# Mutating a nanobody against a phasin family protein

The target was a phasin family protein from Hufsiella arboris, or possibly one domain of it. Its binding site combined a stretch of helix and loop near the middle of the chain with residues from both ends. Nothing was tested in the laboratory, so all structures and effects on binding are computed predictions.

Target sequence: MAILNVSDLLNTMLGAAKESAAEKWPVMKDLATLSFKNISQNLVQIELMKLKGTITEEQSKLLIEMQKNAFKMMLLAQETVGLLIVEHTLNAALDAVRAVVNTAVGWTII

Starting nanobody (VHH): EVQLVESGGGVVQPGGSLRLSCVASRITISGLDMAWYRQTPGNQRDWLATIRSNGATLYADSVKGRFTVSRDNAKNTVYLQMNSLRPEDTALYYCRDLDRYYWGQGTLVTVSS

Structure prediction before any mutation:
């Protein structure tokens, strides 16, 4: 049975990201929310695909790295925040869901 | 070498039942997610059911309510109980290790009147 839920993952990531970005959150919020929604959807899909045997651990890690890179590129393109804040915000969000995601999937993908 | 060996296939009438077994050797299944698939000639393997290492199960809509996957970690074995069999269930049935990607050789189930 799939454990991960898009809304739960998204809300958890947004909470951690808001705290980490602090006073920069307002200029990051809209794009970060879109990106974390995509990441949450991909994480749920990875669990479902693993349970049906249609994705490998290495493919899952690659998909996640692509999403992390897309987050960084999109936020830096705004030219309102630097890489350090963007990376810390992303890492805080991923850290907040790391245990539940990796446990649910059975692989260390984040 | 790791092996998954399916058994229990055979010929049954529509409405009948069969229990398939998948015995693993040189790999311990207790920490693994395991699954059953089937294949008909000219088609890709279709996923049927998964049993997680913690015992949780997931089924394809086509078999939900008729098939039951289970595991016996002490015997290093996964089972597929198939009830209310239909002619369209005729196929070669495979088990698979979803964590390390091993496949069994398959066991044939034929449902015919």
């Amino acid at each position: 049975m799939a454990i991960l839920n898009v809304s739960d993952l998204l809300n958890t990531m947004l909470g951690a990201a808001k705290e980490s970005a602090a006073e920069k959150w307002p200029v990051m919020k809209d794009l970060a929310t879109l990106s974390f929604k995509n990441i949450s959807q991909n994480l749920v899909q990875i669990e479902l695909m693993k349970l049906k045997g249609t994705i490998t651990e290495e493919q899952s890690k690659l998909l996640i790295e692509m999403q992390k890179n897309a987050f960084k590129m999109m936020l830096l393109a705004q030219e309102t925040v630097g890489l350090l804040i963007v990376e810390h915000t992303l890492n805080a969000a991923l850290d907040a869901v790391r245990a539940v995601v990796n446990t649910a999937v059975g692989w260390t993908i984040i | 070498e790791v092996q998954l060996v399916e058994s229990g296939g055979g010929v049954v009438q529509p409405g009948g039942s069969l229990r398939l077994s998948c015995v693993a050797s040189r790999i311990t299944i207790s920490g693994l997610d395991m699954a059953w698939y089937r294949q008909t000639p000219g088609n890709q393997r279709d996923w049927l059911a998964t049993i997680r290492s913690n015992g949780a199960t997931l089924y394809a809509d086509s078999v939900k309510g008729r098939f039951t996957v289970s595991r016996d970690n002490a015997k290093n074995t996964v089972y597929l109980q198939m009830n209310s069999l239909r002619p369209e269930d005729t196929a070669l049935y495979y088990c698979r290790d979803l964590d390390r990607y091993y496949w069994g050789q398959g066991t044939l189930v034929t449902v015919s009147s």

Residues are numbered sequentially along each chain, without an antibody numbering scheme. In the starting model, the binder's D33 and D99 formed salt bridges with target K50, while its R52 paired with target E47. Binder L98 and R52 lay against target L51, and binder W47 against target K52. The binder's Y37, T50 and R96 hydrogen-bonded to the backbone of target K52, L51 and G53, respectively.

Each variant was made from the best design so far and compared with it. All mutations were in the binder.

## CDR3 beside target L51 and T56

L98F, in CDR3, was predicted to bind far worse. The leucine had rested against target L51, whereas with phenylalanine the complex could not be modelled reliably. Both side chains are hydrophobic, so the larger, flat ring may have been a poor fit.

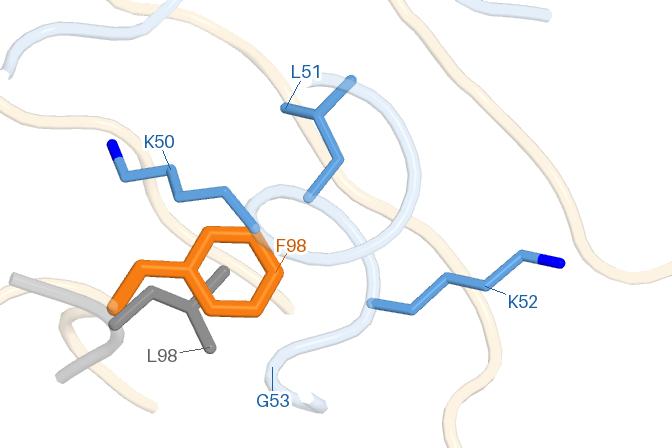
L98F near target K50, L51, K52 and G53, with the old side chain gray, the new one orange and target residues blue. In every panel, a dashed line is a polar contact in that particular model; a bond that most other predictions lack is treated as absent in the text.

L98I brought a large predicted loss and likewise left the binding position uncertain. Isoleucine matches leucine in size but branches closer to the backbone, suggesting that the contact with target L51 depended on shape as well as hydrophobicity.

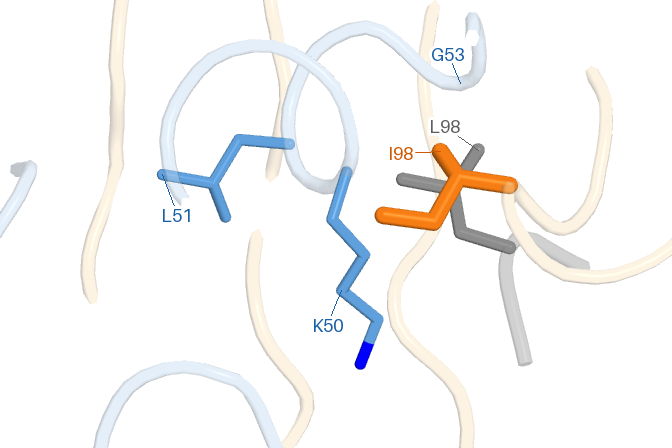
L98I near target K50, L51 and G53.

With Y101E, also in CDR3, the modelled interface improved greatly. Like the tyrosine, the glutamate lay against target T56 and W107 and hydrogen-bonded to the backbone of target E57. The contacts therefore did not explain the gain, though they showed that an aromatic ring was unnecessary here. This variant became the best design so far.

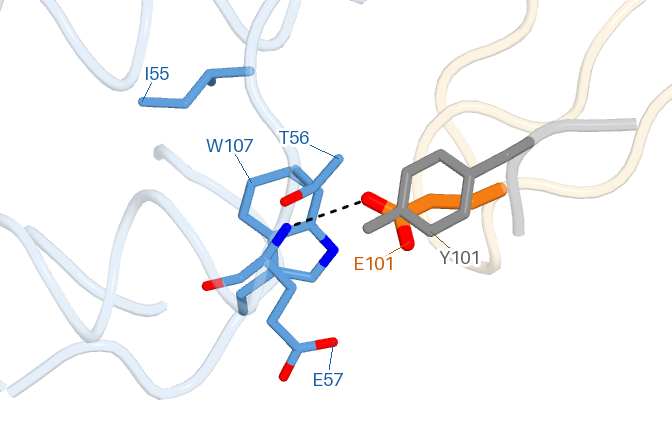
Y101E near target I55, T56, E57 and W107.

## The edges of CDR1, CDR2 and CDR3

L32H+R100K, in CDR1 and CDR3, had higher predicted affinity. Neither position made a lasting contact with the target before or after, and binder E101 lost its packing against target W107. The benefit may have been indirect, perhaps through loop shape, and could not be assigned to either mutation. Both were carried forward with Y101E.

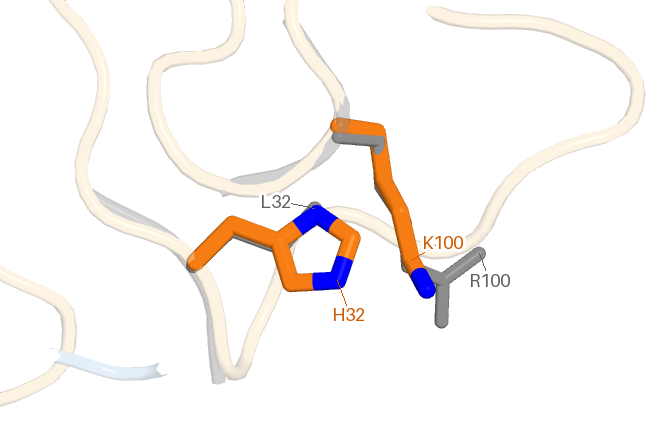
L32H+R100K, with no target residue close enough to be drawn.

T57W, in CDR2, was predicted to bind worse. The threonine had only grazed target M1, while the tryptophan formed a backbone-to-backbone hydrogen bond with it. That bond did not involve the bulky ring, and the contacts offered no clear reason for the loss.

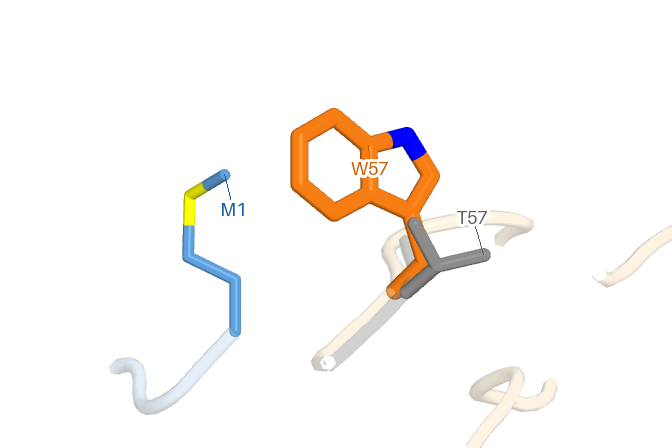
T57W near target M1.

## Around target K50, L51 and E47

For T50N+D99N, in CDR2 and CDR3, the modelled interface deteriorated sharply. Binder N50 kept the hydrogen bond to the backbone of target L51. Binder N99 replaced the salt bridge to target K50 with a hydrogen bond and retained a backbone hydrogen bond to target W107.

Larger changes appeared elsewhere. Although binder D33 gained packing against target L51, the binder's Y37 and W47 lost their contacts with target K52, and its R96 lost the bond to target G53. The pair seemed to have loosened the hold on this stretch of the target.

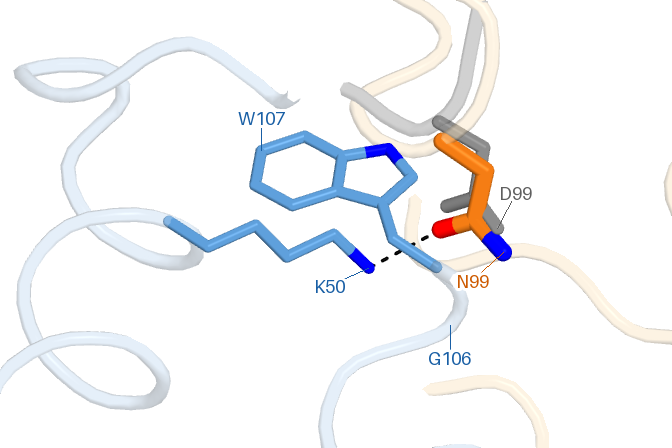
D99N, from the T50N+D99N variant, near target K50, G106 and W107.

D33T+L98Y, in CDR1 and CDR3, gave much lower predicted affinity. It removed the charge that had paired with target K50 and replaced the leucine beside target L51 with a ring. No dependable binding arrangement emerged, and either change could have been responsible.

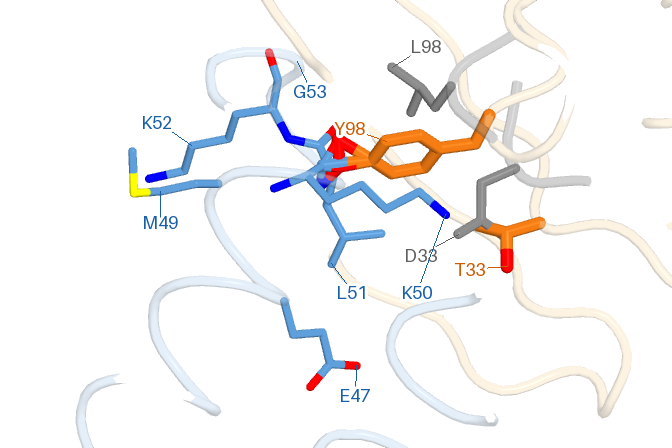
D33T+L98Y near target E47, K50, L51 and K52.

R52G+R96M, in CDR2 and CDR3, produced a large predicted loss. Binder R52 had paired with target E47, lain against target M1 and L51, and hydrogen-bonded to the backbone of target M1 and A104. Binder R96 had bonded to the backbone of target G53. Neither glycine nor methionine offers arginine's charge or side-chain hydrogen-bond donors, which may explain why the model found no convincing complex.

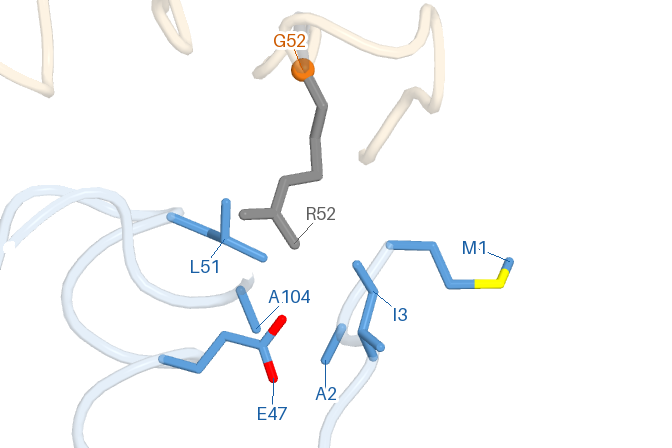
R52G, from the R52G+R96M variant laid onto the earlier design's pose, near target M1, I3, E47, L51 and A104.

D99V+E101L was predicted to bind much worse, and its placement on the target was uncertain. Both CDR3 acids became hydrophobic. Valine could not reproduce the salt bridge from binder D99 to target K50, while leucine replaced a glutamate that had contacted target T56 and E57. Losing a polar partner for the lysine was a plausible cause, but the two effects could not be separated.

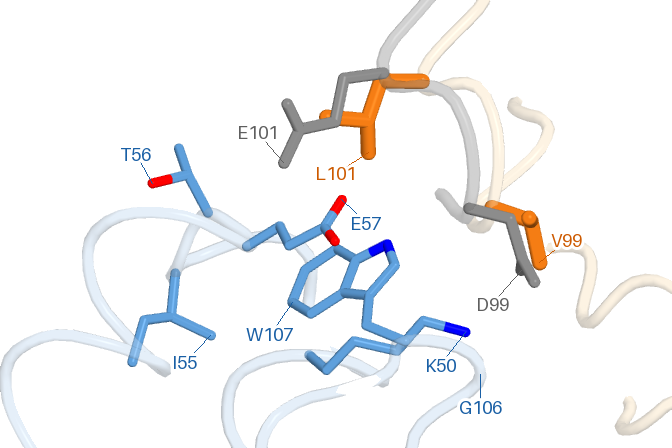
D99V+E101L near target K50, T56, E57 and W107.

Predicted affinity fell steeply with R52I, which yielded no reliable complex. Isoleucine kept a hydrocarbon surface and removed a positive charge that had sat close to target K50. However, it could not pair with target E47 or supply side-chain hydrogen bonds. The arginine's reach and polar tip apparently outweighed any repulsion.

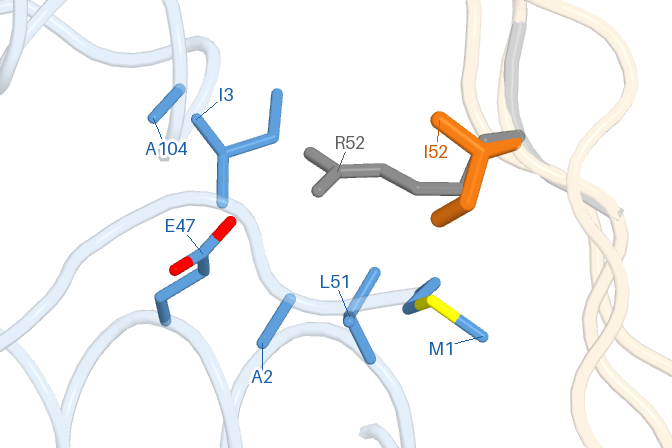
R52I, laid onto the earlier design's pose, near target M1, I3, E47, L51 and A104.

## The rim near target M1 and E57

L58Y, in CDR2, led to a predicted loss. The leucine had only brushed target L51 and K52, whereas the tyrosine packed against target M1 and L51 and hydrogen-bonded to the M1 backbone. Binder W47 also gained a bond to the backbone of target L51. In exchange, binder R52 lost its bond to target M1, and binder E101 lost its contacts with target T56 and E57. The new contacts seemed to come at the expense of more useful ones.

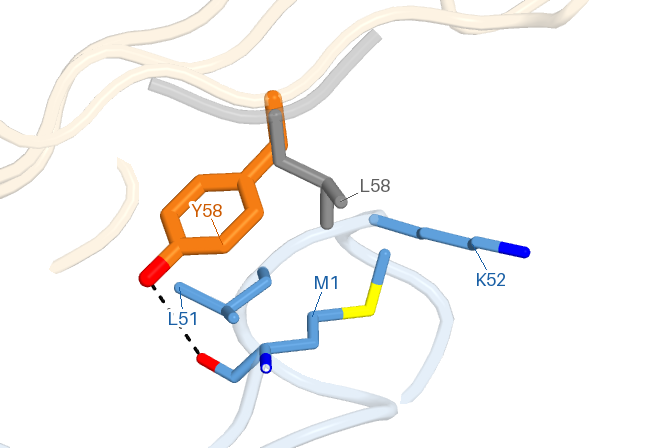
L58Y near target M1, L51 and K52.

A56G+E101G left predicted affinity about the same and was not kept. The CDR2 alanine had made only slight contact with target M1, and the CDR3 glutamate had engaged target T56 and E57. Neither glycine touched the target consistently. Unless the mutations offset each other, the glutamate's contacts mattered little, and the earlier gain from Y101E may have owed more to removing tyrosine.

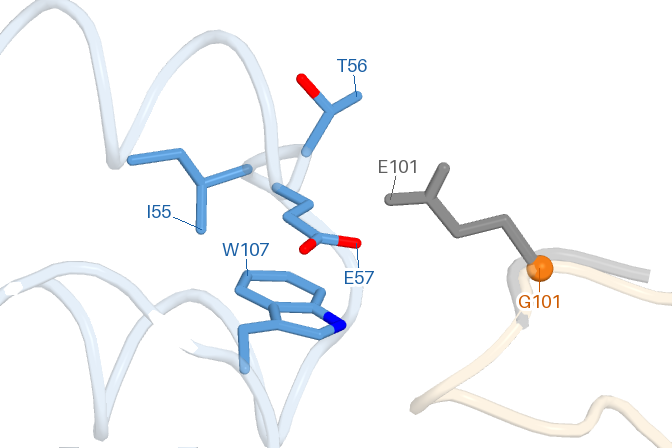
E101G, from the A56G+E101G variant, near target I55, T56, E57 and W107.

## The center of the site

L98Y alone was predicted to bind far worse. With tyrosine replacing the leucine against target L51, the model could not settle on a complex. This mutation was thus sufficient for a loss like that of D33T+L98Y, and it reinforced the inference that the position favored leucine's shape.

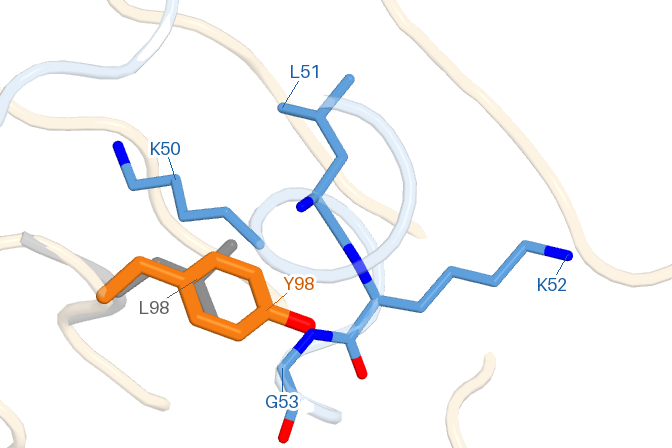
L98Y, laid onto the earlier design's pose, near target K50, L51, K52 and G53.

With D99N alone, the modelled interface improved. The salt bridge to target K50 became a hydrogen bond, the backbone bond to target W107 remained, and binder E101 regained its packing against W107. Since binder D33 already offered the lysine a negative charge, a neutral polar partner may have sufficed here, perhaps at a lower cost of shedding water.

The result also implicated T50N, alone or in combination, in the earlier loss with T50N+D99N. D99N was carried forward into the best design so far.

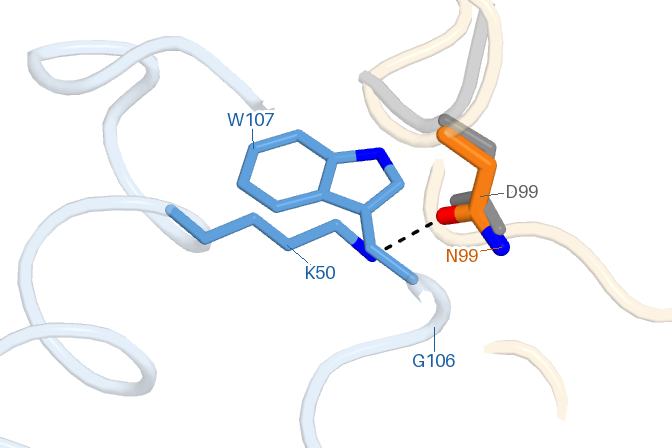
D99N near target K50, G106 and W107.

D33Y+T50L caused a severe predicted loss, with no trustworthy binding position. Tyrosine removed the remaining salt bridge to target K50, while leucine lacked the hydroxyl of the threonine that had bonded to the backbone of target L51. Both also added bulk, so lost polar contacts and crowding were each possible causes.

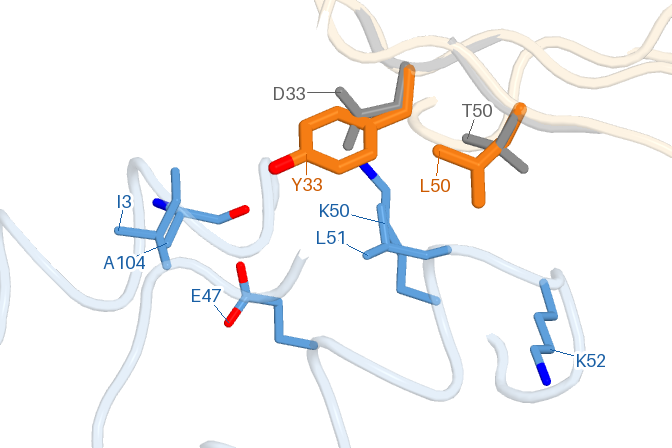
D33Y+T50L, laid onto the earlier design's pose, near target E47, K50, L51 and K52.

R52G alone had far lower predicted affinity and gave no dependable complex. In this background, the arginine had packed against target I3 and L51, paired with target E47 and bonded to the backbone of target M1 and A104. Removing it was enough for a large loss without R96M, probably because it linked several parts of the site.

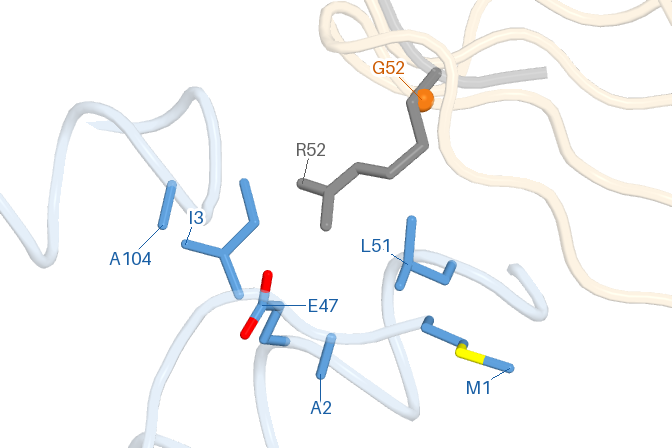
R52G near target M1, I3, E47, L51 and A104.

D33G was predicted to bind much worse, again without a well-defined complex. Glycine removed the salt bridge to target K50 and may also have made CDR1 more flexible. Unlike the charge at binder position 99, this one appeared difficult to give up.

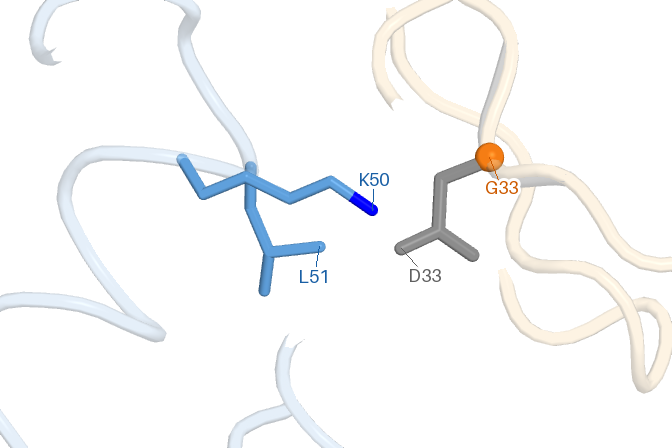
D33G, laid onto the earlier design's pose, near target K50 and L51.

## What this target wants from a binder

The best design overall carried L32H+D99N+R100K+Y101E. Its interface was modelled with confidence, and it was predicted to bind far better than the starting nanobody.

Final sequence: EVQLVESGGGVVQPGGSLRLSCVASRITISGHDMAWYRQTPGNQRDWLATIRSNGATLYADSVKGRFTVSRDNAKNTVYLQMNSLRPEDTALYYCRDLNKEYWGQGTLVTVSS

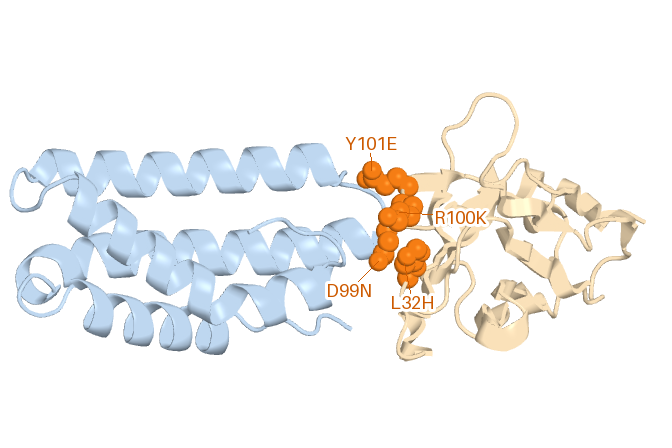
The final complex, with the target pale blue, the binder pale orange and side chains that differ from the start shown as orange spheres.

The predictions favored a core of three binder residues: aspartate at 33 for target K50, arginine at 52 for target E47 and the nearby backbone, and leucine at 98 against target L51. Around these, the binder's Y37, W47, T50 and R96 held target L51 to G53. The small, polar T50 and the long, hydrogen-bonding R96 looked worth keeping, although each was changed only in a pair, and Y37 and W47 were never mutated.

At binder position 99, the models preferred neutral, polar asparagine to a second acid beside target K50. At 101, they preferred glutamate to tyrosine, though glycine was tolerated alongside A56G. Binder H32 and K100 were favored as a pair, with no direct contact to explain why.

The predictions argued against rings or isoleucine at binder position 98, against stripping the charged side chains from 33 or 52, and against the bulky aromatics tried at 57 and 58, where new contacts came with lower predicted affinity.